Side-chain changes in a nanobody designed against a chemotaxis-specific methylesterase

The target, a chemotaxis-specific methylesterase from Pseudomonadota, is represented by this sequence: MSKIRVLSVDDSALMRQIMTEIINSHSDMEMVATAPDPLVARDLIKKYNPDVLTLDVEMRAWTASIFWKN

The starting nanobody, numbered sequentially along its chain, is: QVQLVESGGGLVQAGGSLRLACIASGRTSHIFATAWFRQAPGKEREFVAAISWVLGTTYYGESVKGRFTISRDNAKNTVYLQMNRLKPEDTAVYFCAAYVFLDSNRIPTGYYTFWGQGTQVTVSS

All structures and binding outcomes described here are computational predictions, and none has been measured.

The first variant combines F101L, R106Y, Y111N and Y112W in CDR3. In the parent, F101 packs against target M19, R106 forms a salt bridge with target D28, and Y112 touches target V57. Binder Y111 hydrogen-bonds to target D10 and lies against M15, L55 and D56. The variant is predicted to be a far weaker binder. No reliable pose emerges. Shrinking two aromatic residues may remove important packing, although no single mutation can be blamed.

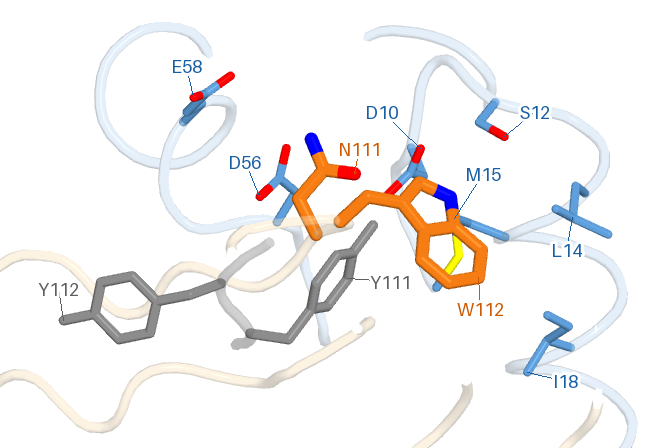
Y111N and Y112W overlaid on the parent's pose near target D10, M15 and D56, with old side chains gray, new ones orange and target residues blue. Dashes in these pictures mark polar contacts in a single prediction; the text goes by what most predictions agree on, which may be fewer bonds.

V54T and L55Y in CDR2 are tested with Y99R and R106Q in CDR3. The original residues contact target I22, E21 and S25, M15, and D28, respectively. Relative to the parent, predicted affinity falls sharply. The complex cannot be placed with confidence, perhaps because nonpolar packing and a salt bridge are disturbed together.

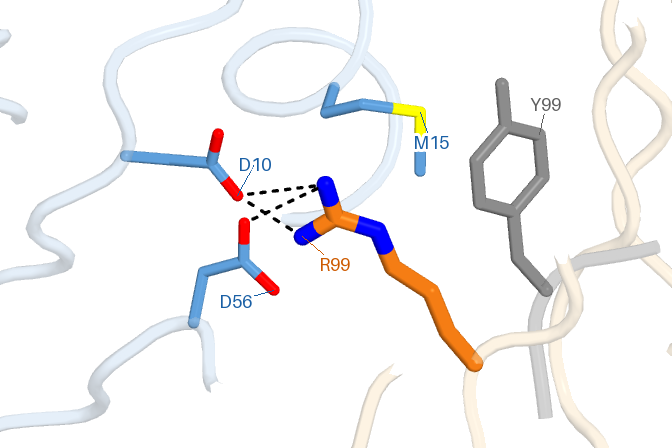
Y99R with target D10, M15 and D56.

I107G, P108V, G110L and Y111W remodel CDR3. Binder I107 rests on target I4, M29 and V52, P108 makes a backbone hydrogen bond to target T54, G110 only grazes the surface, and Y111 bonds to target D10. The modelled hold on the target becomes tighter, and this variant becomes the parent. The backbones of G107 and T109 now pair with target L53, V108 packs on target L55, and L110 covers target L55, V57 and R60. W111 gives up the D10 hydrogen bond but adds a backbone bond to target L55. Fuller pairing along the target strand, backed by hydrophobic packing, probably outweighs the losses, which include the R106 salt bridge.

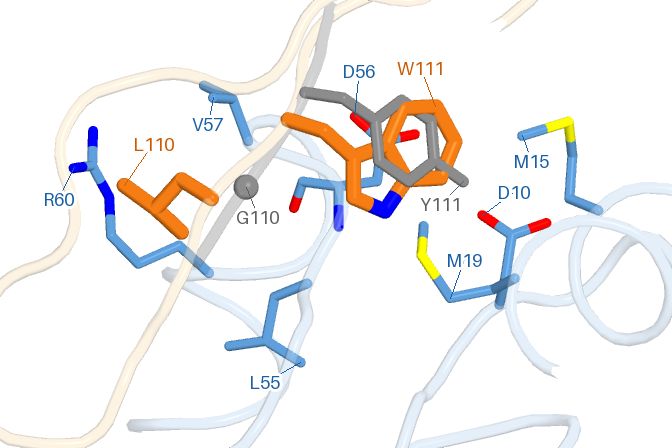
Y111W and G110L with target D10, M15, M19, L55, V57 and R60.

Y99D replaces the CDR3 tyrosine that lies against target M15. Of the two designs, the parent is predicted to be much the better binder. The variant has no dependable pose. A short, charged aspartate is a poor partner for methionine and may also be repelled by the target's nearby D10 and D56.

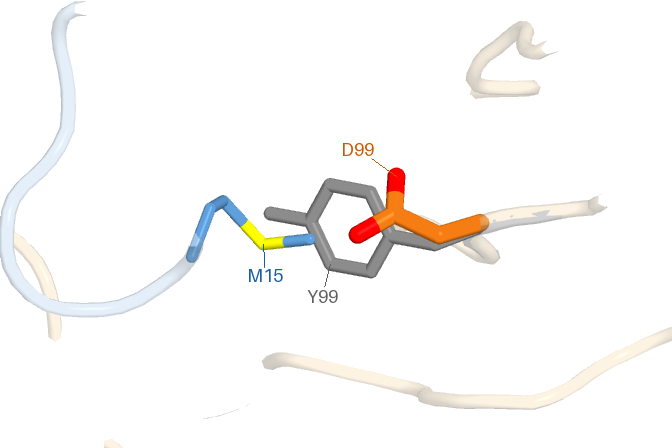
Y99D overlaid on the parent's pose beside target M15.

T109V alters a CDR3 residue whose backbone pairs with target L53 and L55. The variant is computed to outperform the parent and replaces it. V109 keeps both bonds and adds packing against target T54. Valine resembles threonine in shape but has a methyl group in place of the hydroxyl, which likely suits this position against the strand.

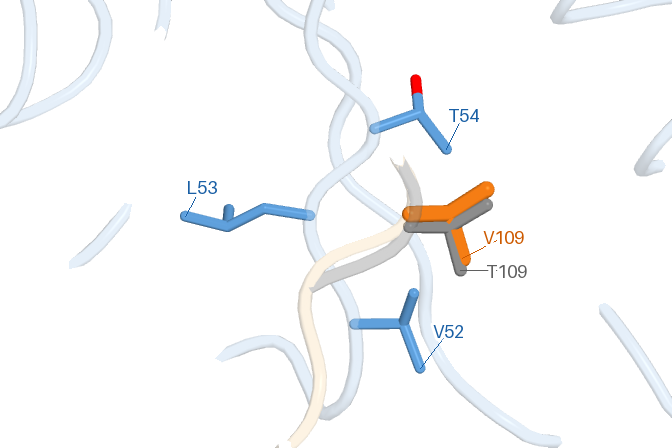
T109V with target V52, L53 and T54.

A33S adds a hydroxyl to the CDR1 alanine that contacts target I18. The result is expected to bind far more weakly than the parent. The nanobody adopts a different pose, with S33 only brushing target I22. The site may have little room for an extra atom, particularly a polar one.

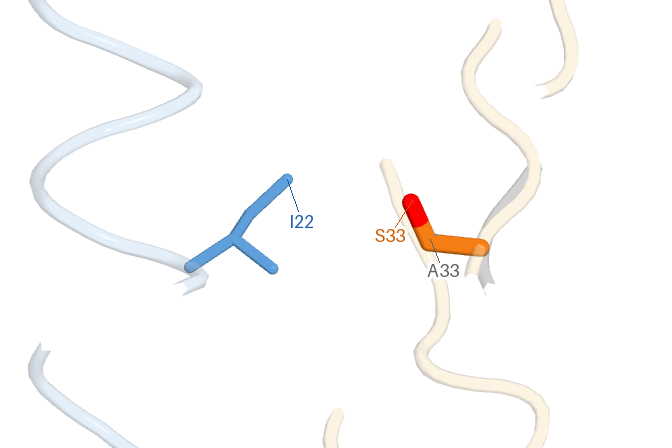
A33S near target I22, with the parent overlaid on the variant's pose.

Y59D removes a CDR2 ring that spans target L14, Q17, I18 and E21 and hydrogen-bonds to E21. Computed affinity drops steeply against the parent's. No convincing complex is obtained. Aspartate is probably too short to cover this helical face, and it would bring a negative charge toward target E21.

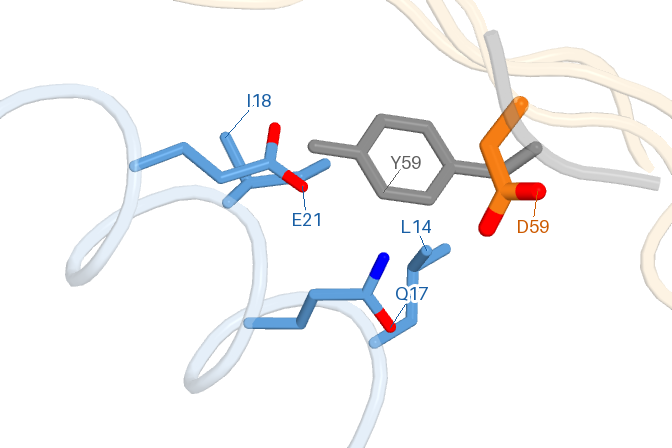
Y59D with target L14, Q17, I18 and E21.

A33V places a larger nonpolar group at the CDR1 contact with target I18. The predicted grip is much looser than the parent's. The pose shifts, V33 meets target I22, and binder F32 loses its packing on target M15, I18 and I22. Since serine and valine both displace the binder, size seems a likelier constraint than polarity alone.

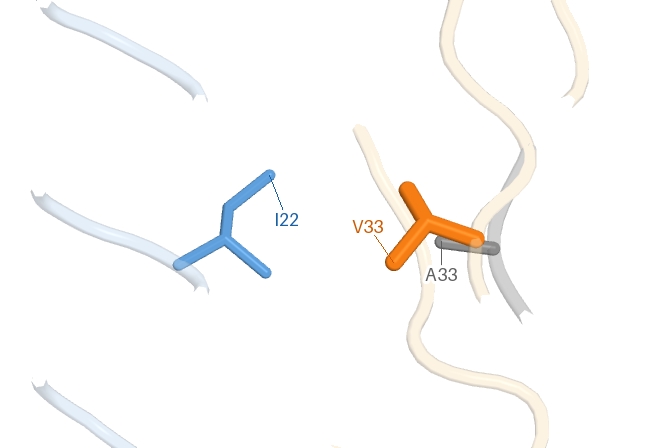
A33V near target I22, with the parent overlaid on the variant's pose.

A50L enlarges a CDR2 residue that only skims target L14 and I18. The prediction favors the parent by a wide margin. No pose is well supported, suggesting that the light contact does not mark a cavity large enough for leucine.

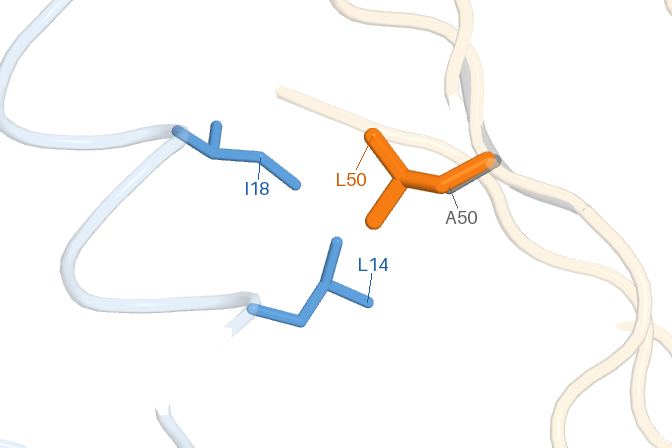
A50L overlaid on the parent's pose beside target L14 and I18.

W111Y and Y112E change adjacent CDR3 residues. W111 packs on target D10, M15, L55 and D56, and Y112 on target V57. In the model this pair outperforms the parent, and both mutations are retained. Y111 recovers the hydrogen bond to target D10 while keeping the backbone pairing, and E112 still touches target V57. The restored bond is a plausible cause, but the two effects are not separated.

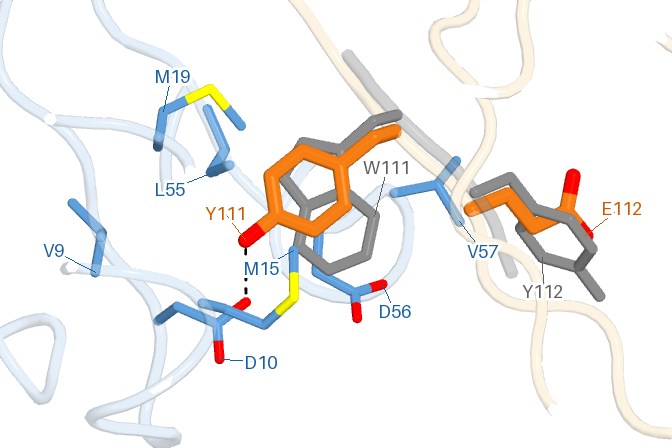
W111Y and Y112E with target D10, M15, M19, D56 and V57.

S52L in CDR2 accompanies Y99M and Y111V in CDR3. S52 has only a glancing contact with target I22, Y99 rests on target M15, and Y111 bridges target D10 and the methionines. This variant is a weaker predicted binder than the parent. L52 gains packing on target I18, E21 and I22, and M99 still reaches target M15, but V111 retains only its backbone bonds. Losing the side-chain contacts at 111 may cost more than leucine adds.

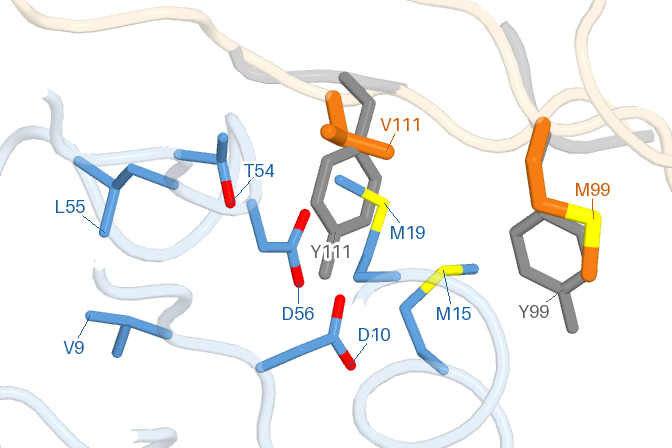
Y111V and Y99M with target D10, M15, M19, L55 and D56.

Y99K substitutes lysine at the CDR3 contact with target M15. Predicted affinity is essentially maintained, and the parent is kept. K99 still packs on that methionine, although some packing elsewhere is lost. Unlike aspartate, lysine offers a long aliphatic stem and a charge compatible with the acidic surroundings, which may explain its tolerance.

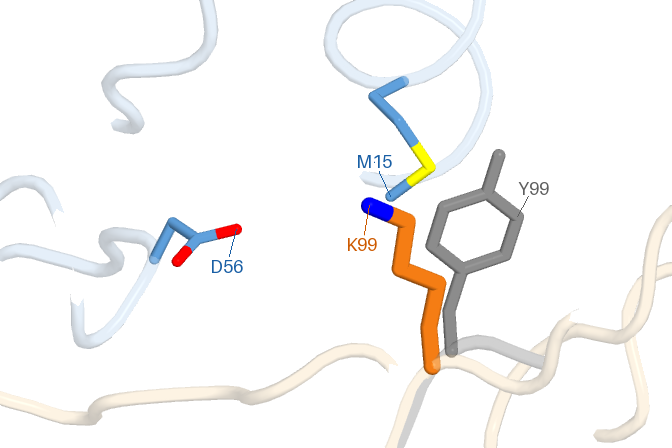
Y99K with target M15 and D56.

L102V shortens a CDR3 side chain that touches target V57. The computed hold tightens, and the mutation is carried forward. V102 makes no persistent contact with the target, so the contacts do not explain the gain.

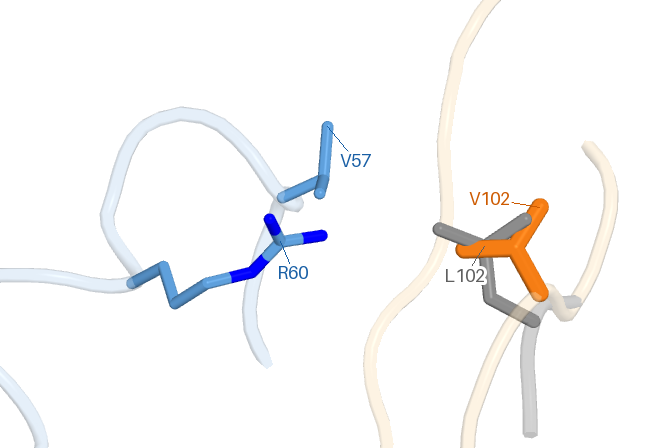
L102V with target V57 and R60.

A50F and V54M in CDR2 are combined with V109N and Y111N in CDR3. A50 lies just beside target L14 and I18, V54 packs on target I22, and V109 and Y111 pair with the target strand and pack against it. The parent is by far the better binder in the prediction. The variant yields no trustworthy pose. Crowding at 50 and poorer packing by the asparagines could both contribute.

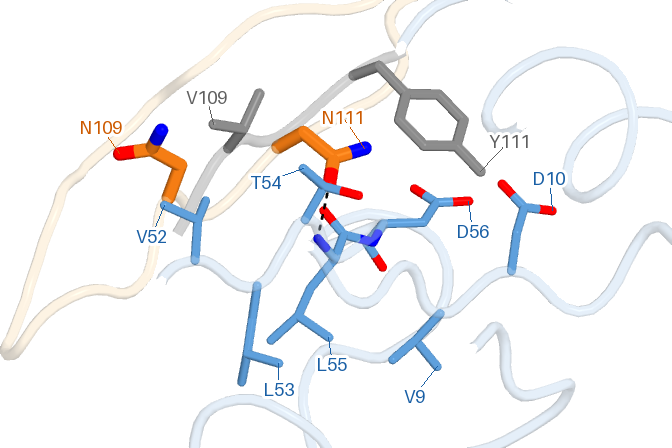
Y111N and V109N with target D10, L53, T54, L55 and D56.

Y59R and Y111R replace the CDR2 and CDR3 tyrosines that hydrogen-bond to target E21 and D10, respectively. The variant is predicted to perform like the parent, which stays in place. R59 forms a salt bridge with target E21, and R111 with target D10 and D56, but packing on target L14, I18, M19 and L55 by these positions disappears. Charge pairing appears to offset the lost aromatic contact.

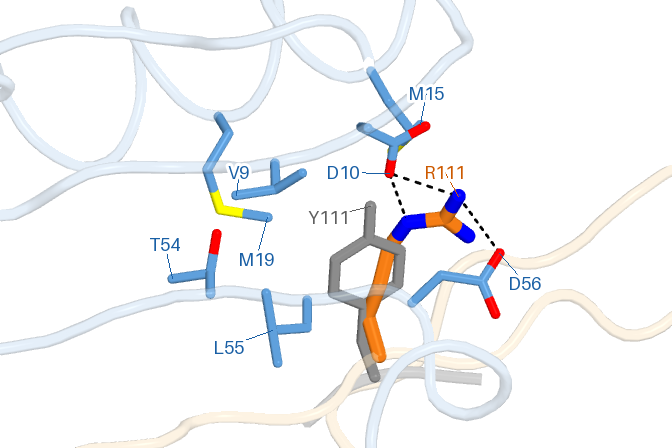
Y111R with target D10, M15, M19, L55 and D56.

L55N in CDR2 joins G107H and T113R in CDR3. Binder L55 packs on target E21 and S25, G107 pairs with the backbone of target L53, and T113 scarcely reaches target D56. The variant is a stronger predicted binder and supersedes the parent. H107 preserves the pairing, hydrogen-bonds to the backbone of target D51 and packs on target W68. N55 makes only faint contact and R113 none that lasts, so histidine is the likeliest contributor, though it is not tested alone.

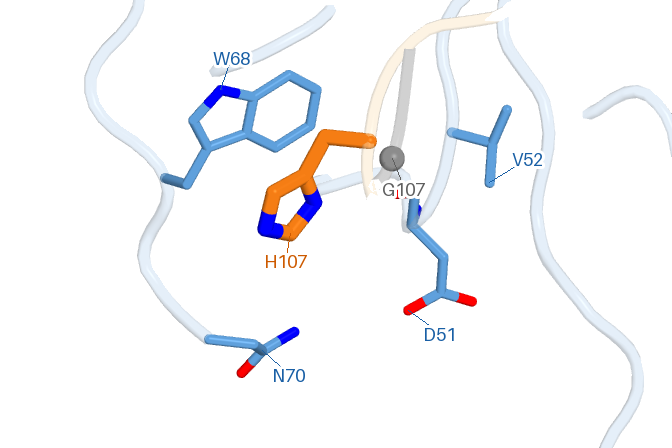
G107H with target D51, V52, W68 and N70.

This variant is the best overall, with a confidently modelled interface and far stronger predicted binding than the starting nanobody. It carries L55N, L102V, I107H, P108V, T109V, G110L, Y112E and T113R, and its sequence is: QVQLVESGGGLVQAGGSLRLACIASGRTSHIFATAWFRQAPGKEREFVAAISWVNGTTYYGESVKGRFTISRDNAKNTVYLQMNRLKPEDTAVYFCAAYVFVDSNRHVVLYERFWGQGTQVTVSS

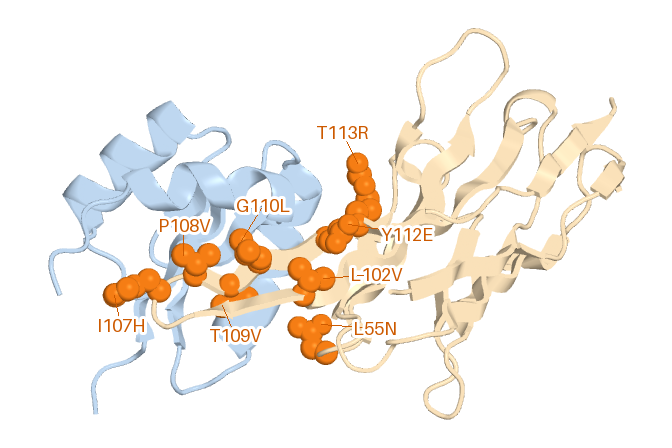
The final complex, with the target pale blue, the binder pale orange and side chains that differ from the start shown as orange spheres.

The predictions favor a binder that engages two surfaces. Along target L53 to V57, CDR3 supplies backbone hydrogen bonds from positions 107, 109 and 111. Valine is preferred to threonine at 109, and the best design adds histidine at 107 against target D51 and W68, with nonpolar residues at 108 and 110. On the target helix running through L14 to I22, binder F32, F47, V54, Y59, Y99 and F101 provide mostly aromatic packing.

Positions 59 and 111 suit long side chains that both pack and bond to target E21 and D10, respectively. Tyrosine does this, and arginine at both performs comparably. Position 99 accepts tyrosine or lysine against target M15. The models argue for keeping alanine at 33 and 50, avoiding aspartate at 59 and 99, and treating short side chains at 111 with caution, since they appear only in variants predicted to bind more weakly.